Mutating a minibinder against a HigA family antidote protein

The target is a bacterial addiction module antidote protein of the HigA family.

Target sequence: MDKELADIHPGEILFEDFLKPMNLSAYKLAKDTKIDPKRISDIVHGRRAISVDTALRFSQYFGNSAEFWLNIQNHFDLEQKKKELKKELKEIRRFIPIEKAS

Starting binder sequence: DEELLAILKEKLERLLKTPDSSARAIADFMEKDIQAIKDGEKRRMYMEIFLRRADKLLEELEKAQ

A model of the two together, with the target as the first chain:
Amino acid sequence: MDKELADIHPGEILFEDFLKPMNLSAYKLAKDTKIDPKRISDIVHGRRAISVDTALRFSQYFGNSAEFWLNIQNHFDLEQKKKELKKELKEIRRFIPIEKAS
Amino acid sequence: DEELLAILKEKLERLLKTPDSSARAIADFMEKDIQAIKDGEKRRMYMEIFLRRADKLLEELEKAQ
């Protein structure tokens, strides 16, 4: 049985790969990026998505791309939604193109 | 810097070949991000950050077997 890794929230990446190794507090990140500290806390704890506005601010601050943040967020949202919609998606029949005439 | 990049590329290549969709996705995003960073000092910093994440992902995949 192939067991998939748990879906990785962008907040885990932010905290474990950026804030923690850099000794950067969520409060300082919030102040320096001019984002409400509650929003940073919510992102870190997996309660809030990284918006385009936030991704741009993180990109400017950290020096990597905004696309890095947005791609991780999009992938997480997609995987969560697949789980939420599993039954509904199964009820949507695959489009079948008209078969070639013999 | 070339040695660090070679190590990172090897690990990202292994992640990109895994059947786990999350590991492939994260590896792809890290690879693209490194390619987009133009500042040499920042690029090296991110190679180190992403190497640690790549190692964590590879370790988790081995434990999930």

All structures here are computer models, and each effect on binding is predicted from them rather than measured.

The first mutant is S22Y, in helix 2 of the binder, where the small serine only grazes the target's L5, D7 and H75. It is predicted to bind worse, so the starting design remains the running best. The tyrosine lies against the target's L5, I8 and H75 and hydrogen-bonds to the backbone of I8. Elsewhere, binder R52 gains contact with target P21, but binder R53 loses its salt bridge to target E12. Fitting in a large ring may shift the binder at a cost that outweighs the added contact.

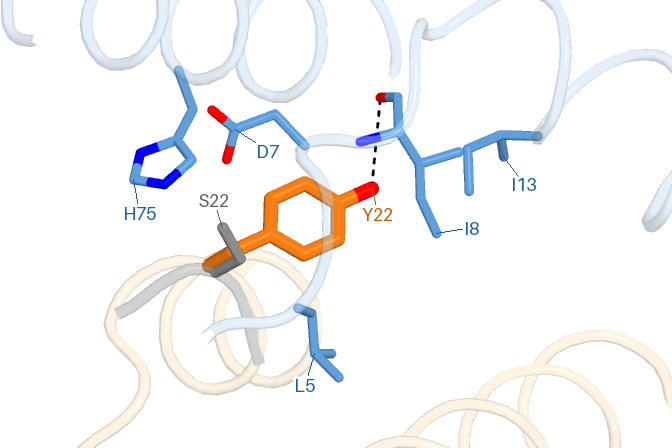
S22Y with target L5, D7, I8 and H75, showing the old side chain in gray, the new one in orange and the target's residues in blue. Dashes in these pictures mark polar contacts in a single prediction; the description keeps to bonds found in a majority of the models.

Next door in helix 2, A23I enlarges an alanine that just reaches the target's L5. The mutation is predicted to be harmless but no help, and is not kept. The isoleucine rests against L5, and binder R52 again meets target P21. Extra nonpolar contact at this spot apparently counts for little.

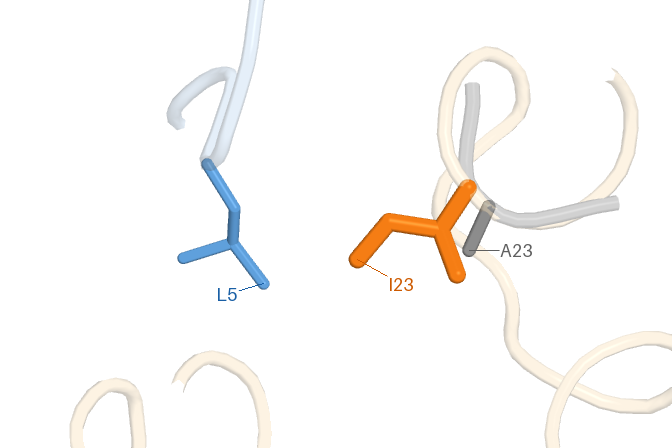
A23I beside target L5.

E60K reverses a charge in binder helix 3, where the glutamate brushes the target's L5. The mutant ranks level with the running best and is set aside. The lysine makes fuller contact with L5, and binder K56 gains a salt bridge to target D17. Since leucine is uncharged, it plausibly cares little which charge its neighbor carries.

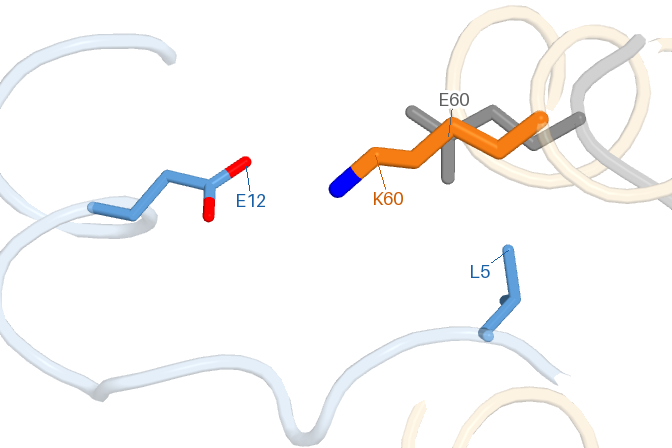
E60K with target L5 and E12.

Binder D33, in helix 2, hydrogen-bonds to the target's N64 and S65, including the backbone of S65, and lies against N64 and F68. The mutation D33L is predicted to be very harmful and is dropped. The model no longer places the binder reliably. Leucine is close to aspartate in size but its side chain cannot form hydrogen bonds, which suggests that this target loop needs a polar partner.

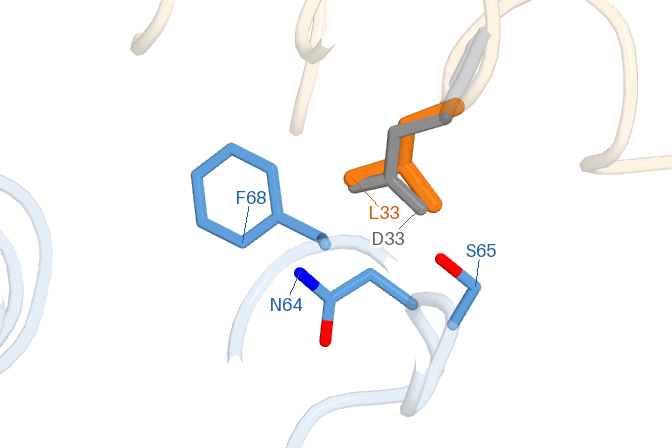
D33L, laid onto the earlier design's pose, with target N64, S65 and F68.

R52G removes a side chain from binder helix 3 that makes only glancing contact with the target's P21. Predicted binding is about the same, and the arginine stays. Glycine has no consistent contact with the target, so the light touch on P21 seems dispensable in this design.

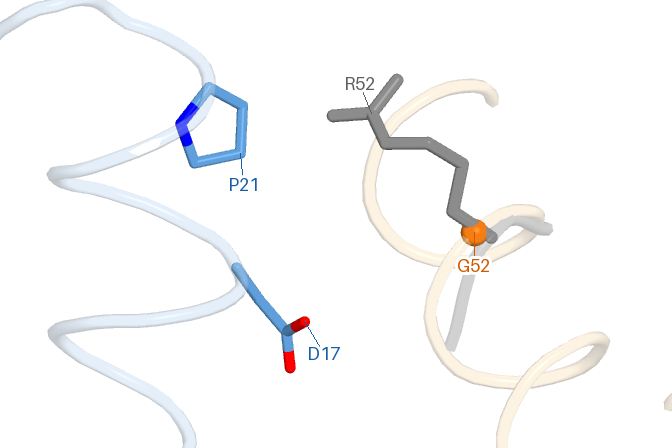
R52G near target D17 and P21.

One helical turn along, binder K56 skims the target's E16. K56R, which keeps the positive charge, leaves the ranking essentially unchanged and is not adopted. The arginine does form a salt bridge with E16. Such a pair may gain little if it is exposed, because water already serves both charges well.

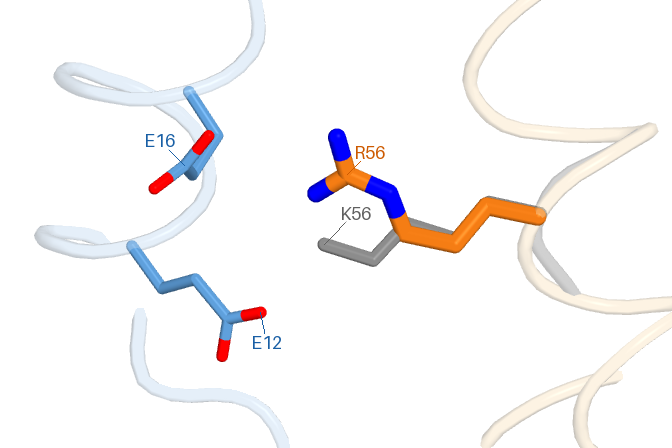
K56R with target E12 and E16.

Binder R53, also in helix 3, forms salt bridges with the target's E12 and D17 while lying along I13 and D17. With R53Q, the design is predicted to bind far worse, and the arginine is retained. No dependable bound arrangement emerges. Glutamine is polar but shorter and neutral, so it probably cannot satisfy the acidic pair that arginine spans.

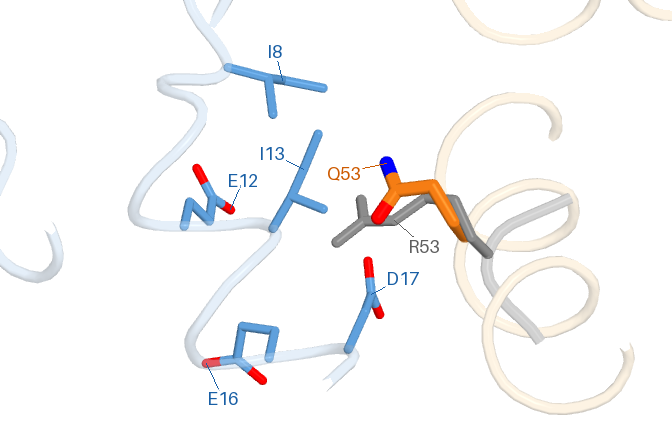
R53Q among target E12, I13, E16 and D17.

S22T returns to the helix 2 serine that lightly touches the target's L5, D7 and H75. This mutant ranks higher and becomes the running best. The threonine settles against the target's I8. Its extra methyl group likely supplies nonpolar contact in a compact form: tyrosine reaches I8 too, but with much more bulk and a lost salt bridge elsewhere.

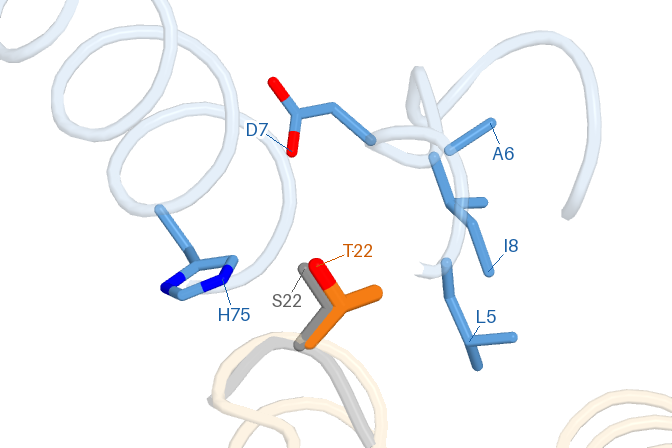
S22T with target L5, D7, I8 and H75.

In the loop between binder helices 2 and 3, I37 leans on the target's N64. I37P is predicted to be neutral and is not carried forward. The proline has no lasting target contact. Binder D33 also loses its hydrogen bond to target N64, and binder K42 its contact with target G63, while binder Y46 gains a hydrogen bond to the G63 backbone. The gain may offset the losses, or these particular contacts may be minor.

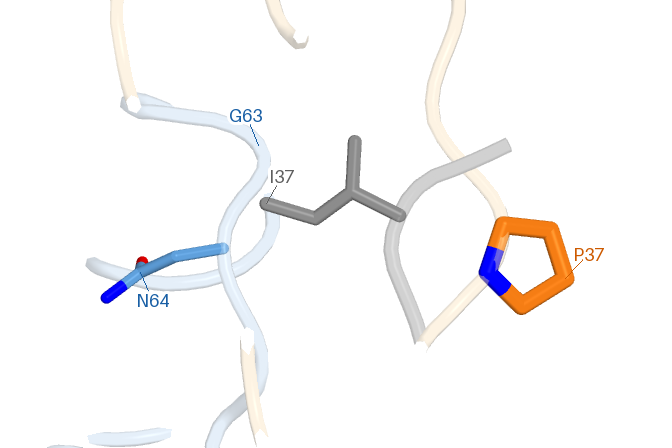
I37P beside target G63 and N64.

I49G strips the side chain from a helix 3 position that sits against the target's D17 and F18. The mutant ranks much lower and is discarded. Glycine only grazes the target's D17 and P21. Binder F50, R53 and K56 pick up contacts with target F18 or E12, and binder K42 leaves target G63, but this reshuffling does not make up the loss. Glycine probably leaves a gap over F18, and may also loosen the helix.

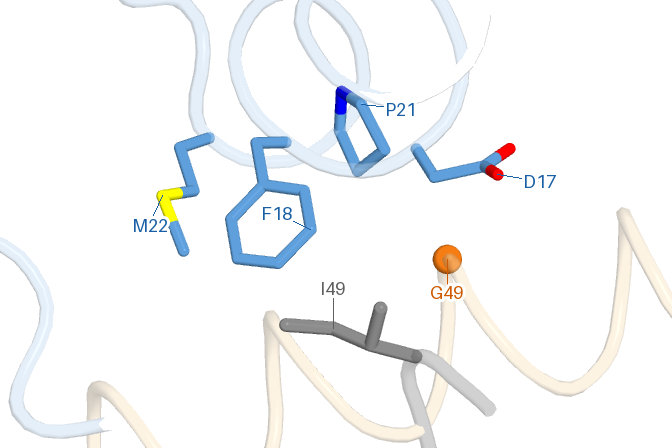
I49G with target D17, F18, P21 and M22.

Binder Y46, in helix 3, contacts the target's F18, F62, G63 and N64 and hydrogen-bonds to the backbone of F62. The mutation Y46H is predicted to be helpful, and it joins S22T in the running best. Histidine keeps the hydrogen bond and the contacts with F18, F62 and N64, giving up the one with G63. No added contact explains the gain. Perhaps the smaller ring fits more comfortably while still offering a flat face and a hydrogen bond donor.

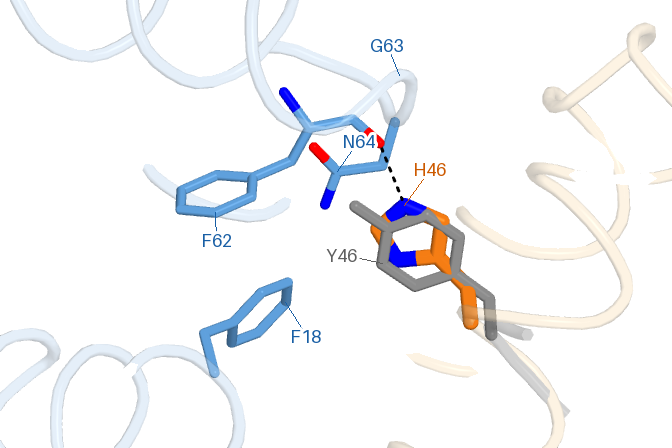
Y46H with target F18, F62, G63 and N64.

D20, in the binder loop before helix 2, touches the target's L5 and hydrogen-bonds to its backbone. D20S makes no appreciable difference to predicted binding, so the aspartate stays. Serine merely brushes the target's E4 and L5, and binder E60 loses contact with L5, but the backbone of binder S21 gains a hydrogen bond to target E4. This loop near the target's N-terminus seems able to trade one interaction for another.

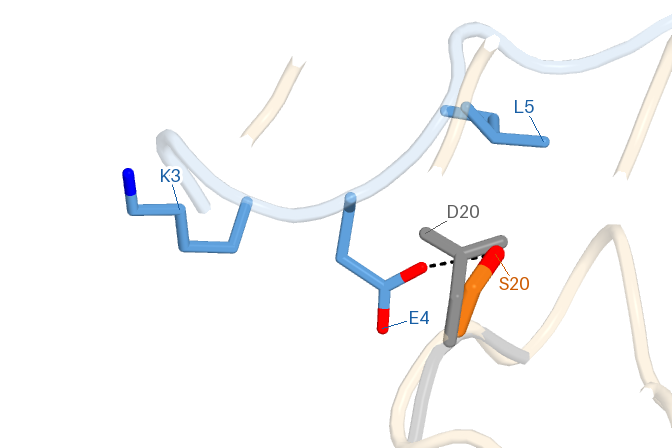
D20S with target K3, E4 and L5.

E60Q removes the charge from the helix 3 glutamate, which in the running best rests on the target's L5. The mutant ranks about the same and is not kept. Glutamine preserves the contact, and a backbone hydrogen bond appears between binder A64 and target K3. With negative, positive and neutral residues all tolerated, charge appears unimportant at position 60.

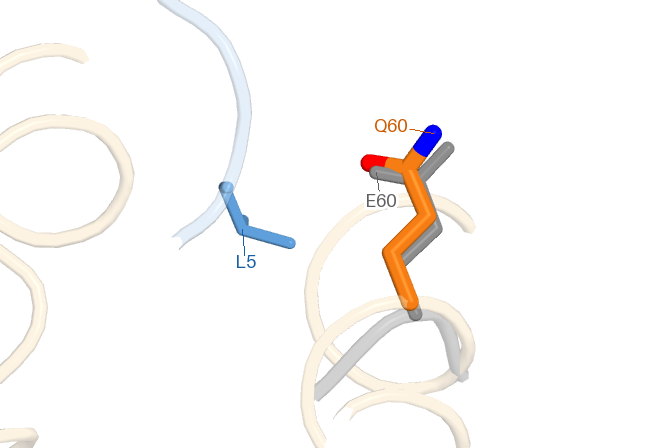
E60Q beside target L5.

H46N alters the binder histidine that nestles against the target's F18, F62 and N64 and hydrogen-bonds to the F62 backbone. Predicted binding is much worse, and histidine remains. The model cannot settle on a trustworthy complex. Asparagine can donate a hydrogen bond, but it lacks the ring that tyrosine and histidine share, so an aromatic surface is probably needed against the phenylalanines.

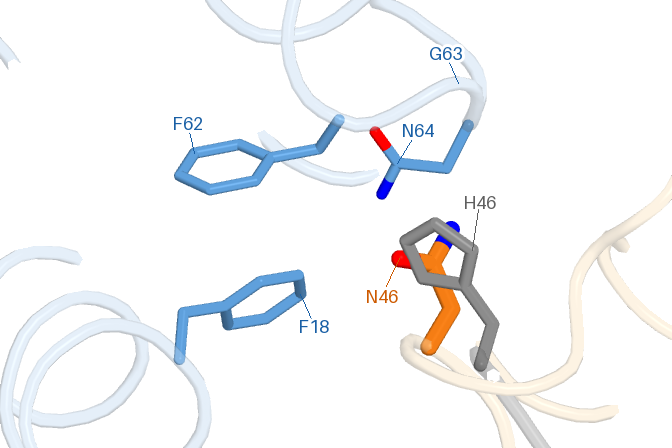
H46N, laid onto the earlier design's pose, with target F18, F62, G63 and N64.

Early in helix 3, binder K42 lies against the target's G63. K42T is predicted to be harmless, without enough benefit to replace the running best. The threonine still contacts G63, which suggests that neither the length nor the charge of lysine is required.

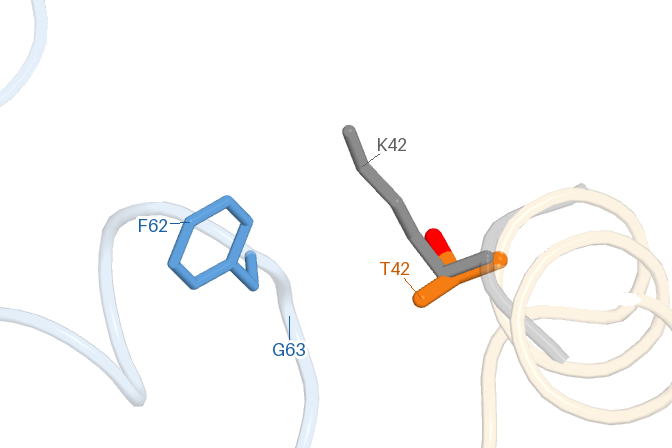
K42T near target F62 and G63.

S21D puts a negative charge at the start of binder helix 2, where serine makes slight contact with the target's H75. The ranking hardly moves, and serine is retained. The aspartate hydrogen-bonds to H75 but also comes close to the target's E79. The new bond and the repulsion between like charges may roughly cancel.

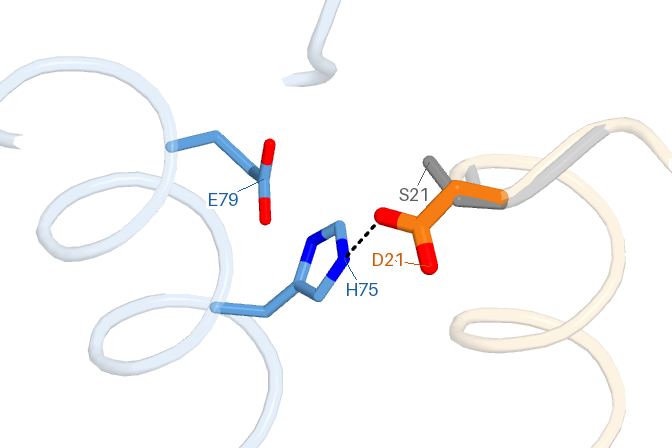
S21D with target H75 and E79.

R52L revisits the helix 3 arginine, which in the running best lies against the target's P21. This mutant is predicted to bind far worse and is dropped. Leucine makes no persistent contact with the target, but neither does glycine, which is tolerated in the starting design. The contacts do not explain the difference, and the two mutations are made in different backgrounds, so their results are not strictly comparable.

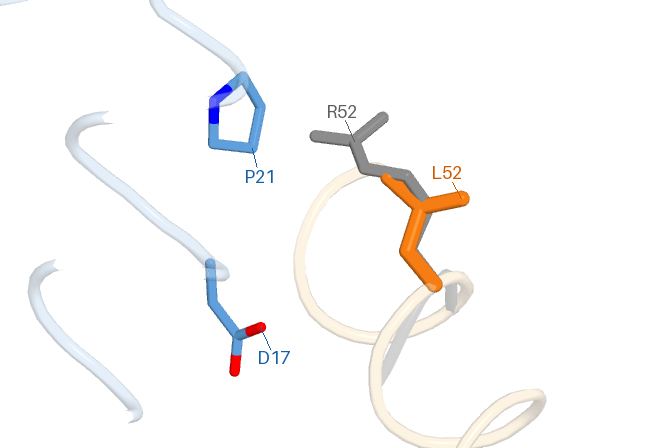
R52L near target D17 and P21.

R53P replaces the binder arginine that pairs with the target's E12 and D17 and runs alongside I13. The prediction is that it is severely harmful, and it is not kept. As with glutamine, the binder's placement becomes uncertain. Both mutations remove the salt bridges, the likely common cause, and proline may additionally distort helix 3.

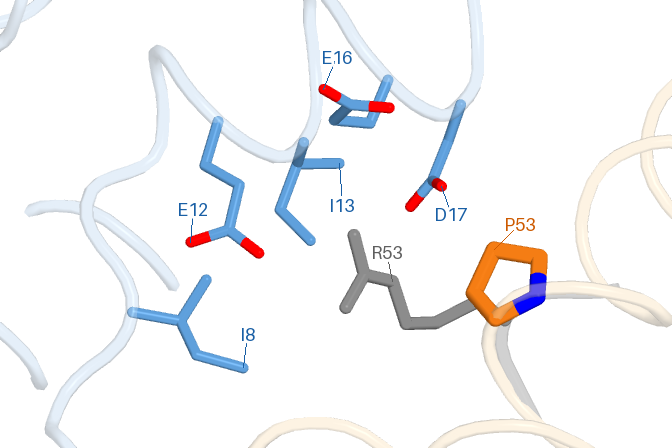
R53P, laid onto the earlier design's pose, with target E12, I13, E16 and D17.

Binder I26, in helix 2, makes a nonpolar contact with the target's I72. I26E ranks far lower, leaving the running best unchanged. The glutamate loses I72 and only skims target I13. Binder T22 also shifts from target I8 to L5, and binder R53 loses its salt bridge to target E12. A charge is probably costly against this hydrophobic surface, and the disturbance appears to spread.

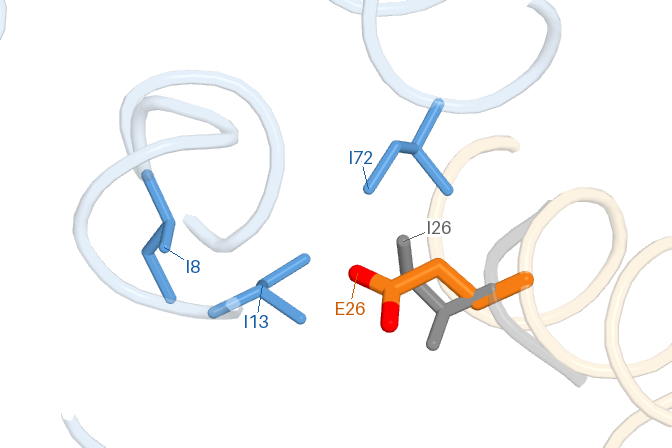
I26E with target I8, I13 and I72.

The best design overall carries S22T and Y46H. It is predicted to bind far better than the starting design, and its interface is modelled with confidence.

Final binder sequence: DEELLAILKEKLERLLKTPDSTARAIADFMEKDIQAIKDGEKRRMHMEIFLRRADKLLEELEKAQ

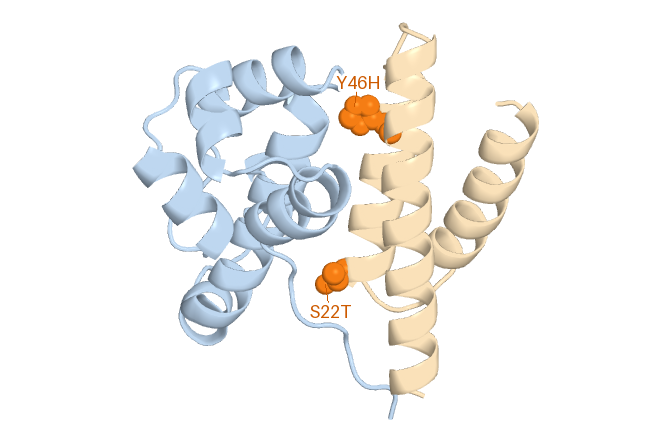
The whole final complex, with the target in pale blue, the binder in pale orange and the side chains that differ from the start as orange spheres.

For this target, the predictions favor a binder whose helices 2 and 3 combine nonpolar packing with well-placed polar groups. On the polar side, they favor aspartate at binder position 33 for the target's N64 and S65, and arginine at 53 for its E12 and D17. Position 46 does best with a ring that can also hydrogen-bond to the backbone of target F62, with histidine ahead of tyrosine. Isoleucine suits position 26 against target I72, and position 49 against target F18 and D17. At 22, compact threonine is preferred beside target I8. Binder A25, F29, M45, F50 and L61 also line the modelled interface, but their preferences are untested.

Binder positions 20, 21, 23, 37, 42, 56 and 60 accept the mutations tried, and new contacts there bring no clear predicted gain. The changes to avoid are a bulky ring at 22, an acid at 26, loss of hydrogen bonding at 33, loss of the ring at 46, glycine at 49, and loss of the positive charge at 53. Leucine at 52 is also disfavored, though the reason remains unclear.